The target is a carrier domain-containing protein from an unclassified Verrucomicrobiota bacterium, possibly one domain of a longer chain.

Target sequence: MTNTAQRVRELAAEEFQVSANEVQPTSGPEDIKGWDSTAHMRLMARIEETFSVSLDIEEIVEMVTIQAIIDTIKAKIGKS

Starting minibinder: SPVTEEDLKELIRRAREAYDSGNPTFIQVIKLFREARSLLEGHFSSDAFDEFLKEAFKSTDPGAVDLMLLKVLLDFLEQVSEEGIEDYLAARAQ

Backbone model:
């Protein structure tokens, strides 16, 4: 598990108020009950701060599995 | 194409129906956004989305966030419909 992947799982577990073992790469809002609109937006804000990236709405609405979140972050930090 | 215009009109109808219900779920909202993004080949751009992000970070009410997302999506899709989806996509094919 990459450092980015581990950090994303920790942030998601905190914002969705679930244990880390409930946060799997394929997990999405259908799988995690605490993953509502407010939690999603808070997670996006924490990702921007933690990884020093800027997210637009097109990215935010597609970041709906843990793997999609990880992939988006890696793509953005890889371009710096 | 005539099929793409019909697909857009149907998506607007479904988004309007969800908005008018007053109680859409986050999953419904996400599905509508993903369908819109797919139909528009990923060409999402609107100043309304930036304003939404500013307001969404202030809200503690998930229901209000879901309705704000749908309203922004509807306004955007209706703008695309007014422009004509073929013209919209052609202008952004670069």
């Amino acid at each position: 598990m990459t450092n980015t992947a581990q950090r994303v799982r920790e942030l998601a577990a905190e914002e969705f108020q679930v244990s880390a073992n409930e946060v799997q790469p394929t997990s999405g809002p259908e799988d995690i009950k605490g993953w509502d609109s407010t939690a999603h937006m808070r997670l996006m804000a924490r990702i921007e701060e933690t990884f020093s990236v800027s997210l637009d709405i097109e990215e935010i609405v597609e970041m709906v599995t843990i793997q999609a979140i990880i992939d988006t972050i890696k793509a953005k930090i890889g371009k710096s | 194409s005539p099929v793409t215009e019909e697909d857009l009109k149907e998506l607007i109808r479904r988004a309007r129906e969800a908005y008018d219900s007053g109680n859409p779920t986050f999953i419904q909202v996400i599905k509508l956004f993903r369908e819109a993004r797919s139909l528009l080949e990923g060409h999402f751009s609107s100043d309304a989305f930036d304003e939404f992000l500013k307001e969404a970070f202030k809200s503690t009410d998930p229901g209000a966030v879901d309705l704000m997302l749908l309203k922004v999506l509807l306004d955007f899709l209706e703008q695309v419909s007014e422009e004509g989806i073929e013209d919209y996509l052609a202008a952004r094919a670069q």

The target's site is mostly helical. It includes a patch around P29, D36, S37 and H40, a hydrophobic stretch of M41, I57, I60 and V61, and the acidic E48, E58 and E62. All structures and changes in binding described here are predictions, not measurements.

## Design 1

Binder F26 packs against target P29, D36, S37 and H40, while binder R37 forms a salt bridge with target E62. What does F26N/R37Y do to the starting design?

Result: Predicted binding is far weaker, with no reliable pose. Losing the ring, the charge or both could be responsible.

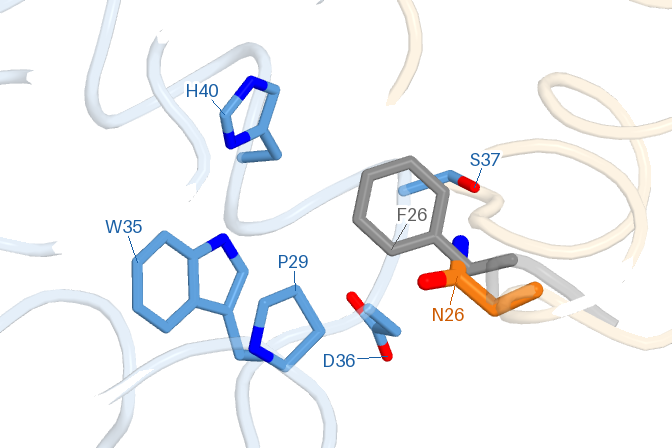
F26N overlaid on the earlier pose near target P29, D36, S37 and H40, with the old side chain gray, the new one orange and target residues blue. These views use one predicted model apiece and draw its polar contacts as dashes; the description keeps to bonds found in a majority of the models.

## Design 2

How does F26N/R34Y fare, leaving R37 intact and replacing another binder arginine that touches target E62?

Result: The calculation strongly disfavors it and cannot place the binder confidently. Suspicion falls on the shared F26N, though neither design isolates it.

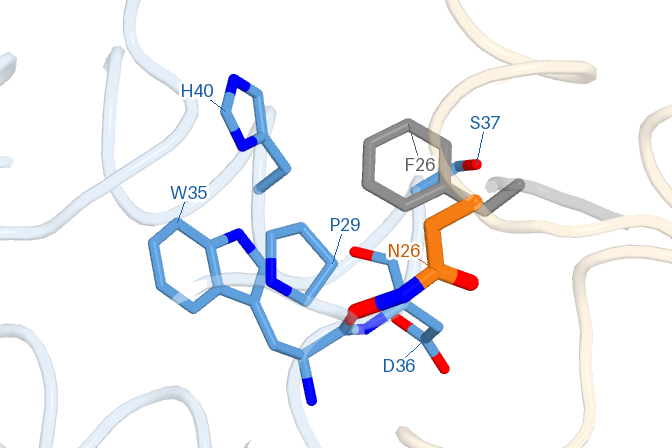
F26N beside target P29, W35, D36, S37 and H40.

## Design 3

Binder F44 lies in a loop against target E58 and hydrogen-bonds to it through the backbone. What follows from F26A/F44M, which also trims F26 to a methyl group?

Result: Again the pose is uncertain and predicted binding is much weaker. Alanine probably leaves the phenylalanine's space unfilled. The starting design remains the running best.

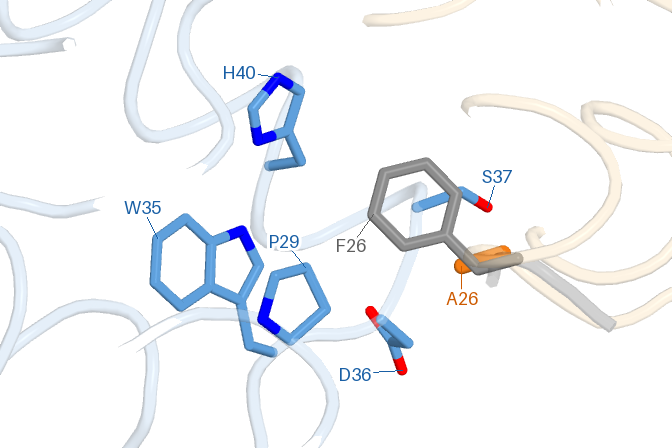
F26A beside target P29, W35, D36, S37 and H40.

## Design 4

What about F44M/P62A, pairing the same loop change with one at binder P62, which rests on target D36?

Result: The modelled interface improves, and this becomes the running best. M44 keeps the E58 contacts, and binder S45 gains a backbone hydrogen bond to E58. A62 still touches D36 and adds a backbone bond to target T38, plausibly because alanine has the amide hydrogen that proline lacks. F44M's acceptance here points to F26A as the problem in design 3.

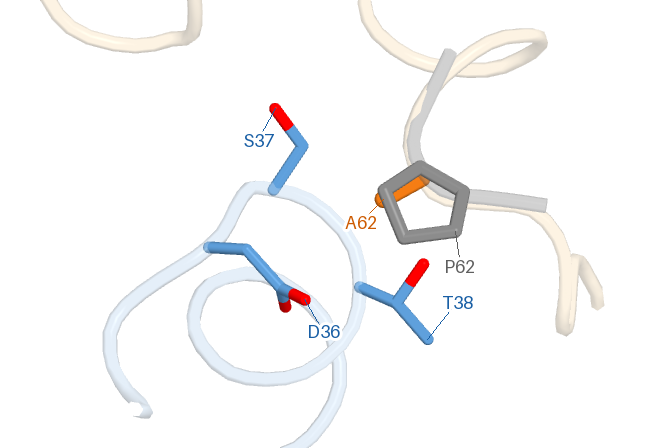
P62A beside target D36, S37 and T38.

## Design 5

Binder I30 packs on target V61 and V64, and S45 has its new bond to E58. How does I30H/S45T compare?

Result: Predicted binding is about the same, so neither change is kept. H30 touches only V61, T45 has no steady contact, and the binder's arginines lose some contact with E62. These losses do not explain the even outcome.

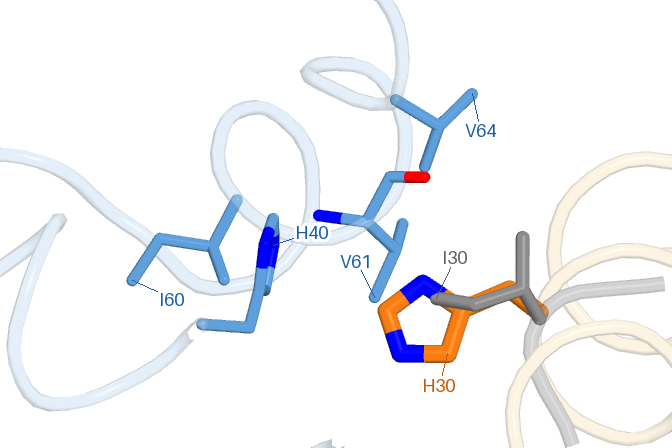
I30H near target H40, I60, V61 and V64.

## Design 6

Binder F49 sits against target I57, and binder L69 against target M41. What happens when F49W/L69F enlarges both?

Result: The pair is heavily disfavored by the calculation, which finds no dependable pose. Either larger side chain might crowd this hydrophobic stretch.

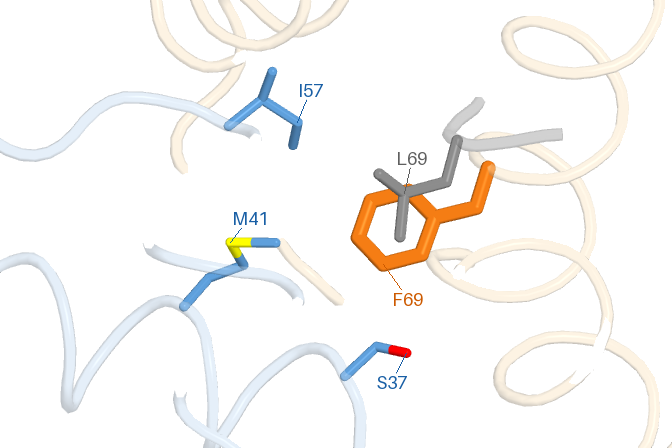
L69F overlaid on the earlier pose near target S37, M41 and I57.

## Design 7

What is the effect of F52L/D66E, where binder F52 touches target M41 and I57 and binder D66 hydrogen-bonds to target S37?

Result: Predicted binding is weaker. L52 has no steady contact, while E66 keeps the S37 bond. Binder A62 gains a backbone bond to S37 but leaves D36. Lost packing or a longer acid nudging the helix could be the cause.

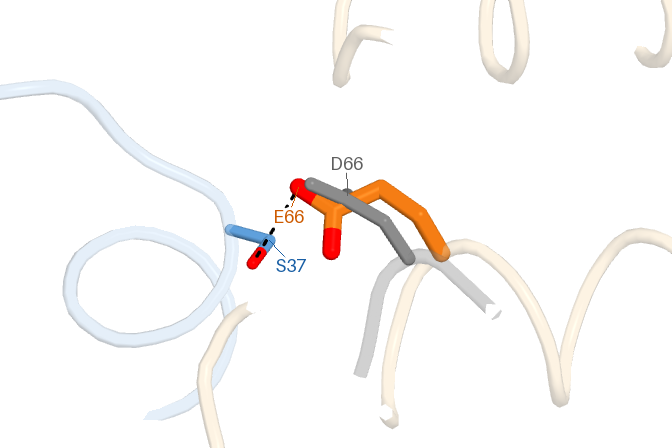
D66E beside target S37.

## Design 8

Binder R34 forms a salt bridge with target E62, and M44 holds against E58. Where does R34Y/M44H lead?

Result: The modelled interface deteriorates, and the binder docks differently. Y34 now packs on target M41, I57 and I60 and bonds to the M41 backbone, while H44 makes no steady contact. Losing the holds on both glutamates may let the binder move.

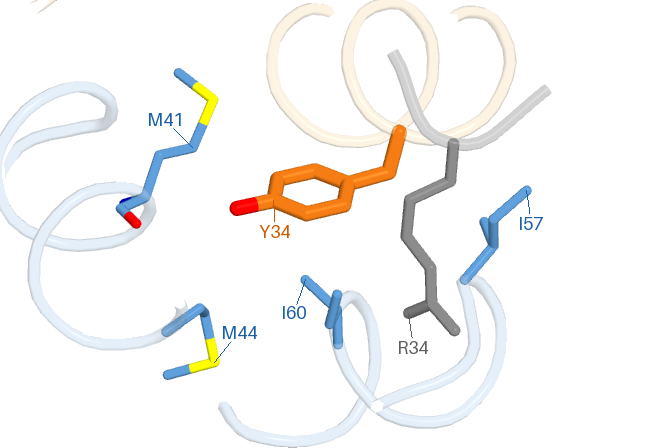
R34Y near target M41, M44, I57 and I60, with the old binder overlaid on the new pose.

## Design 9

Binder F52 covers target M41 and I57, and binder F57 covers M41, A45 and I60. How does the calculation treat F52P/F57K?

Result: It favors the pair, giving a new running best. P52 has no steady contact, but K57 still packs on M41 and A45 and forms a salt bridge with target E48. Binder R34 also reaches V61. Lysine may suit this spot by offering both a hydrocarbon stem and a charged tip. Packing from position 52 appears dispensable here.

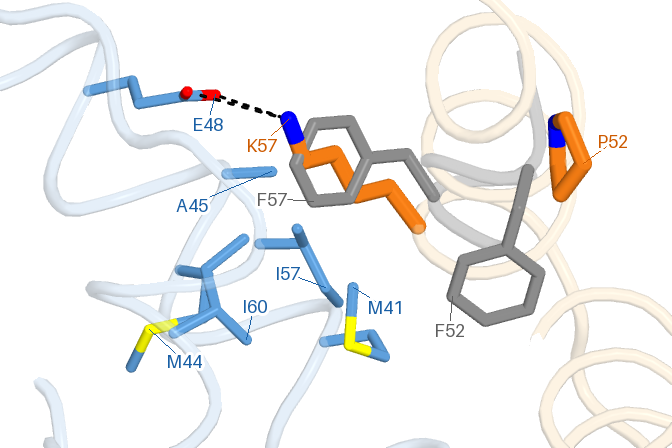
F57K and F52P near target M41, A45, E48, I57 and I60.

## Design 10

What comes of R37K/G63L? Binder R37 touches target E58 and pairs with E62, whereas binder G63 has no steady target contact.

Result: Predicted binding is stronger, and both changes are carried forward. K37 preserves arginine's contacts and adds a hydrogen bond to the E58 backbone. L63 stays off the target but may steady its helix better than glycine. Either could contribute.

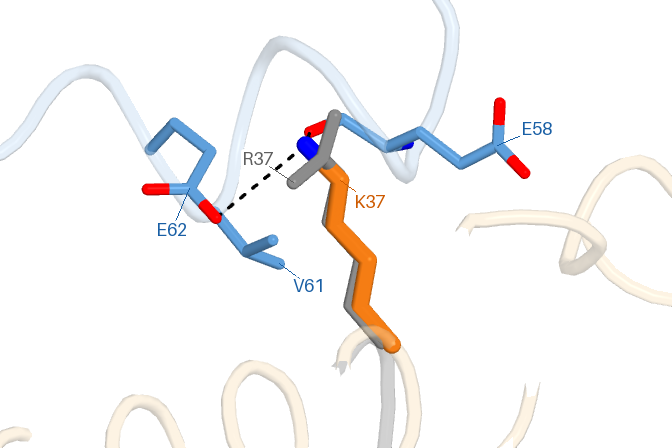
R37K beside target E58, V61 and E62.

## Design 11

Binder A62 rests on target D36, and binder V65 on S37. What does the added bulk of A62I/V65I bring?

Result: The modelled interface deteriorates sharply. Both isoleucines keep the old contacts and also reach target T38, so lost packing is not the explanation. Branched hydrophobic bulk may fit poorly against this polar patch.

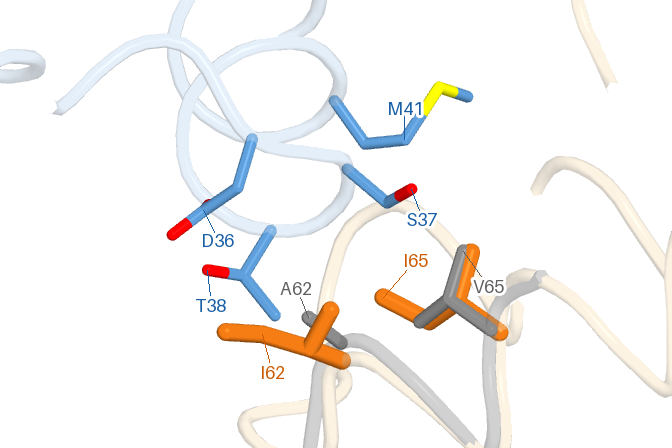
A62I and V65I near target D36, S37, T38 and M41.

## Design 12

Binder I27 touches target E30, and binder L53 touches I57 and I60, while binder L69 and E86 currently have no steady contact. How does I27M/L53R/L69F/E86Q fare?

Result: The calculation favors it, and it takes over as the running best. M27 adds target P29, F69 packs on M41, and Q86 stays off the target. R53 packs on M41 and I60, bonds to the L55 backbone and forms a salt bridge with E48. Binder K57 trades E48 and A45 for target R42, and S45 loses its E58 bond.

Arginine's reach and charge seem well suited, though the four changes share the credit. With L69F accepted here, F49W looks the likelier culprit in design 6.

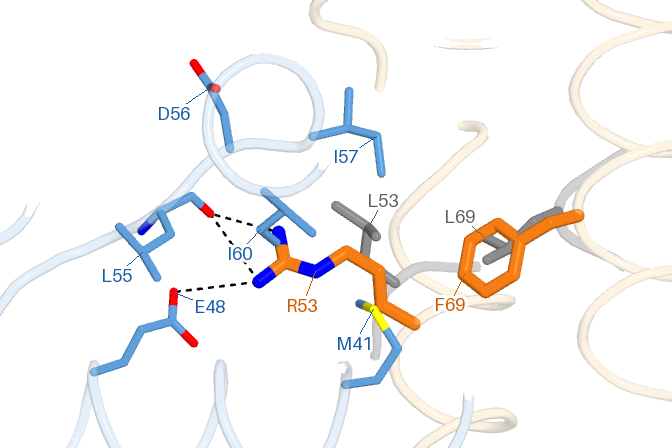
L53R and L69F near target M41, E48, L55, I57 and I60.

## Design 13

What does F49G/D61E do, given that binder F49 packs on target I57 and binder D61 only grazes T38?

Result: Predicted binding is far weaker, and the binder has no convincing placement. Glycine removes the ring and may loosen the helix. Together with design 6, this suggests a size preference at 49, although D61E is not tested alone.

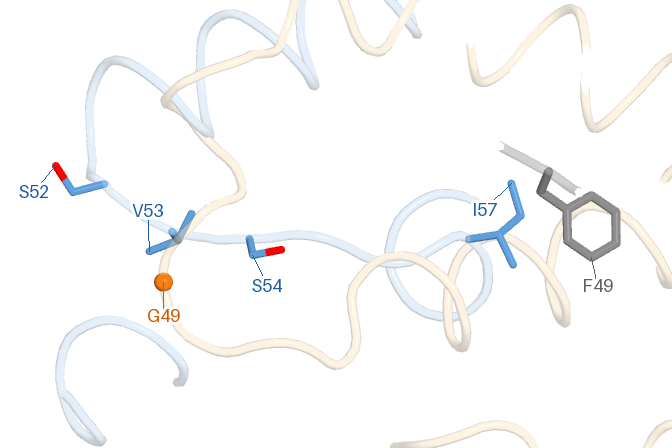
F49G overlaid on the earlier pose near target S52, V53, S54 and I57.

## Design 14

Binder R34 packs on target V61 and pairs with E62, and binder S59 brushes T38 and R42. What follows from R34L/S59K?

Result: This design is strongly disfavored by the calculation. The pose shifts, neither new residue holds a contact, and binder K57 leaves R42. As with R34Y, losing the salt bridge may unseat the binder. K59 could also be repelled by R42.

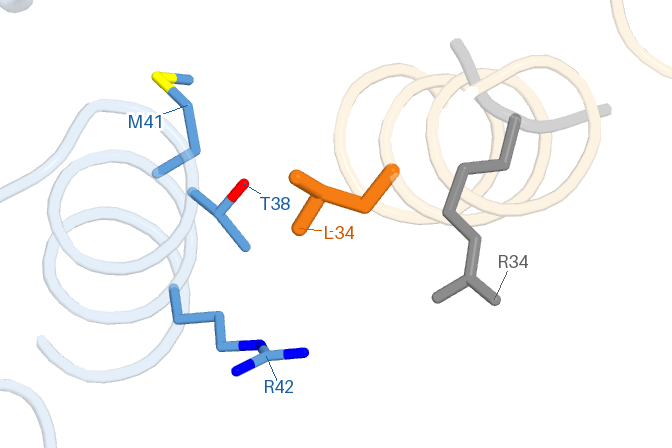
R34L near target T38, M41 and R42, with the old binder overlaid on the new pose.

## Design 15

How does F26L/D61T compare, putting an aliphatic side chain where binder F26 meets target P29, D36, S37 and H40, and removing a charge that skims T38?

Result: The modelled interface deteriorates greatly. L26 keeps those neighbors and adds target W35, and T61 still skims T38. Elsewhere, binder R34, R53 and K57 lose packing on E62, M41 and R42, respectively. A flat ring may seat the binder in a way that leucine, asparagine and alanine cannot, though D61T may share the blame.

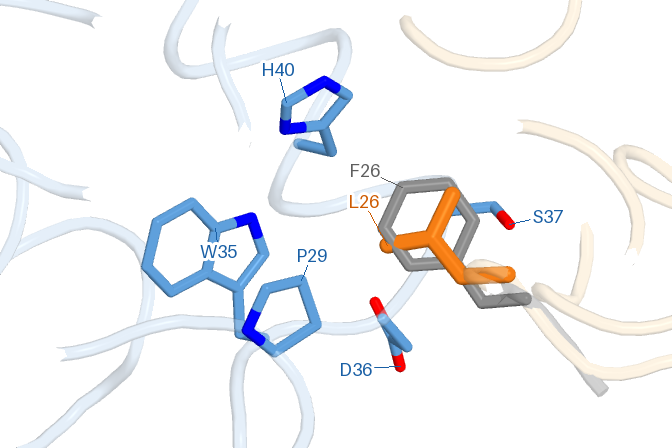
F26L beside target P29, W35, D36, S37 and H40.

## Design 16

Binder S45 lightly touches target D56 and E58, K57 packs on R42, and V72 and F76 have no steady target contact. What is the effect of S45N/K57R/V72I/F76L?

Result: Predicted binding is essentially unchanged, and the running best stays. R57 touches M41 and A45 as well as R42, while the other new residues make no steady contact. Either long basic side chain seems acceptable at 57.

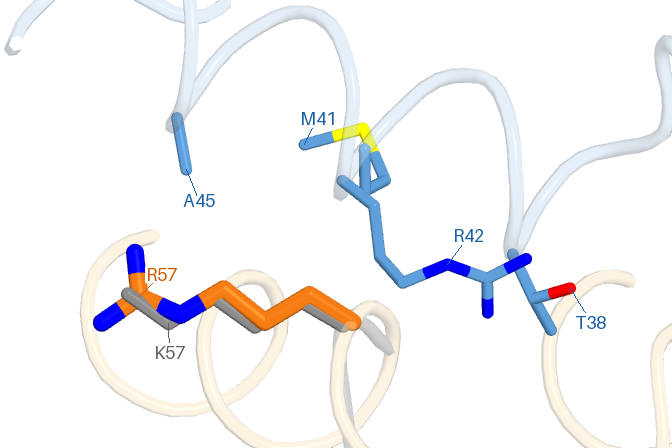
K57R near target T38, M41, R42 and A45.

## Design 17

Binder R53 links target M41, E48, L55 and I60, and binder A56 rests on M41. What happens with R53N/A56P?

Result: Predicted binding is much weaker, with no trustworthy pose. Asparagine lacks arginine's reach and charge, and proline may distort the helix facing M41.

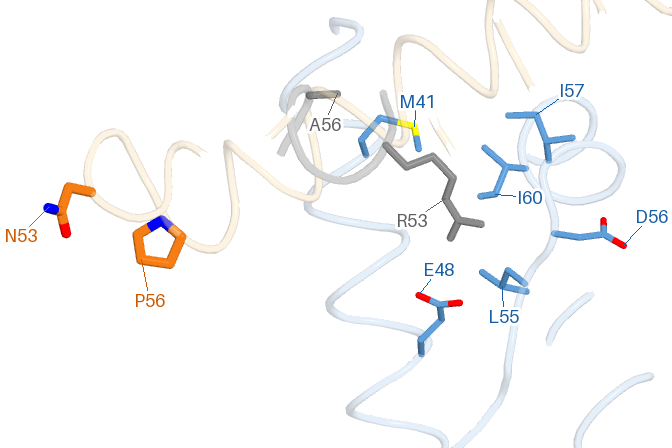
R53N and A56P overlaid on the earlier pose near target M41, E48, L55 and I60.

## The overall best

Design 12 is the overall best, carrying I27M/R37K/F44M/F52P/L53R/F57K/P62A/G63L/L69F/E86Q. Its interface is confidently modelled, and its predicted binding is far stronger than that of the start.

Sequence: SPVTEEDLKELIRRAREAYDSGNPTFMQVIKLFREAKSLLEGHMSSDAFDEPRKEAKKSTDALAVDLMFLKVLLDFLEQVSEEGIQDYLAARAQ

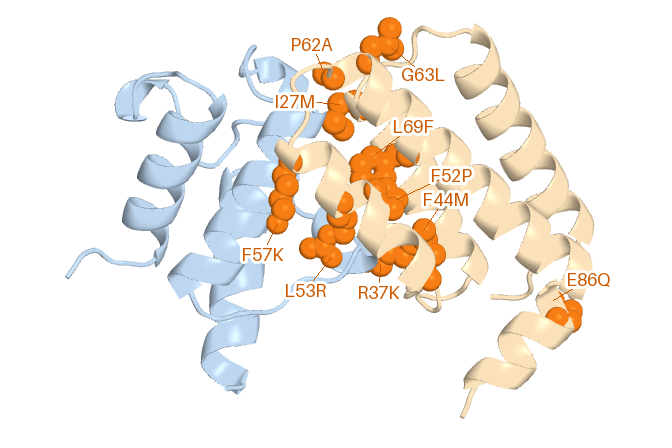
The whole final complex, with the target pale blue, the binder pale orange and side chains that differ from the start as orange spheres.

## What does this target want from a binder?

The predictions favor phenylalanine at binder 26, against target P29 and H40, and at binder 49, against target I57. They favor long basic side chains at 34 and 37 for target E62, at 53 for E48, and at 57 near R42. Binder A56 and F69 cover target M41, the loop around binder M44 offers backbone bonds to E58, and the compact A62 and V65 suit target D36 to T38.

Since the changes come in groups, the cautions are inferences. Avoid replacing either key phenylalanine, removing the charge at 34, 37 or 53, adding bulk at 62 and 65, or placing proline at 56.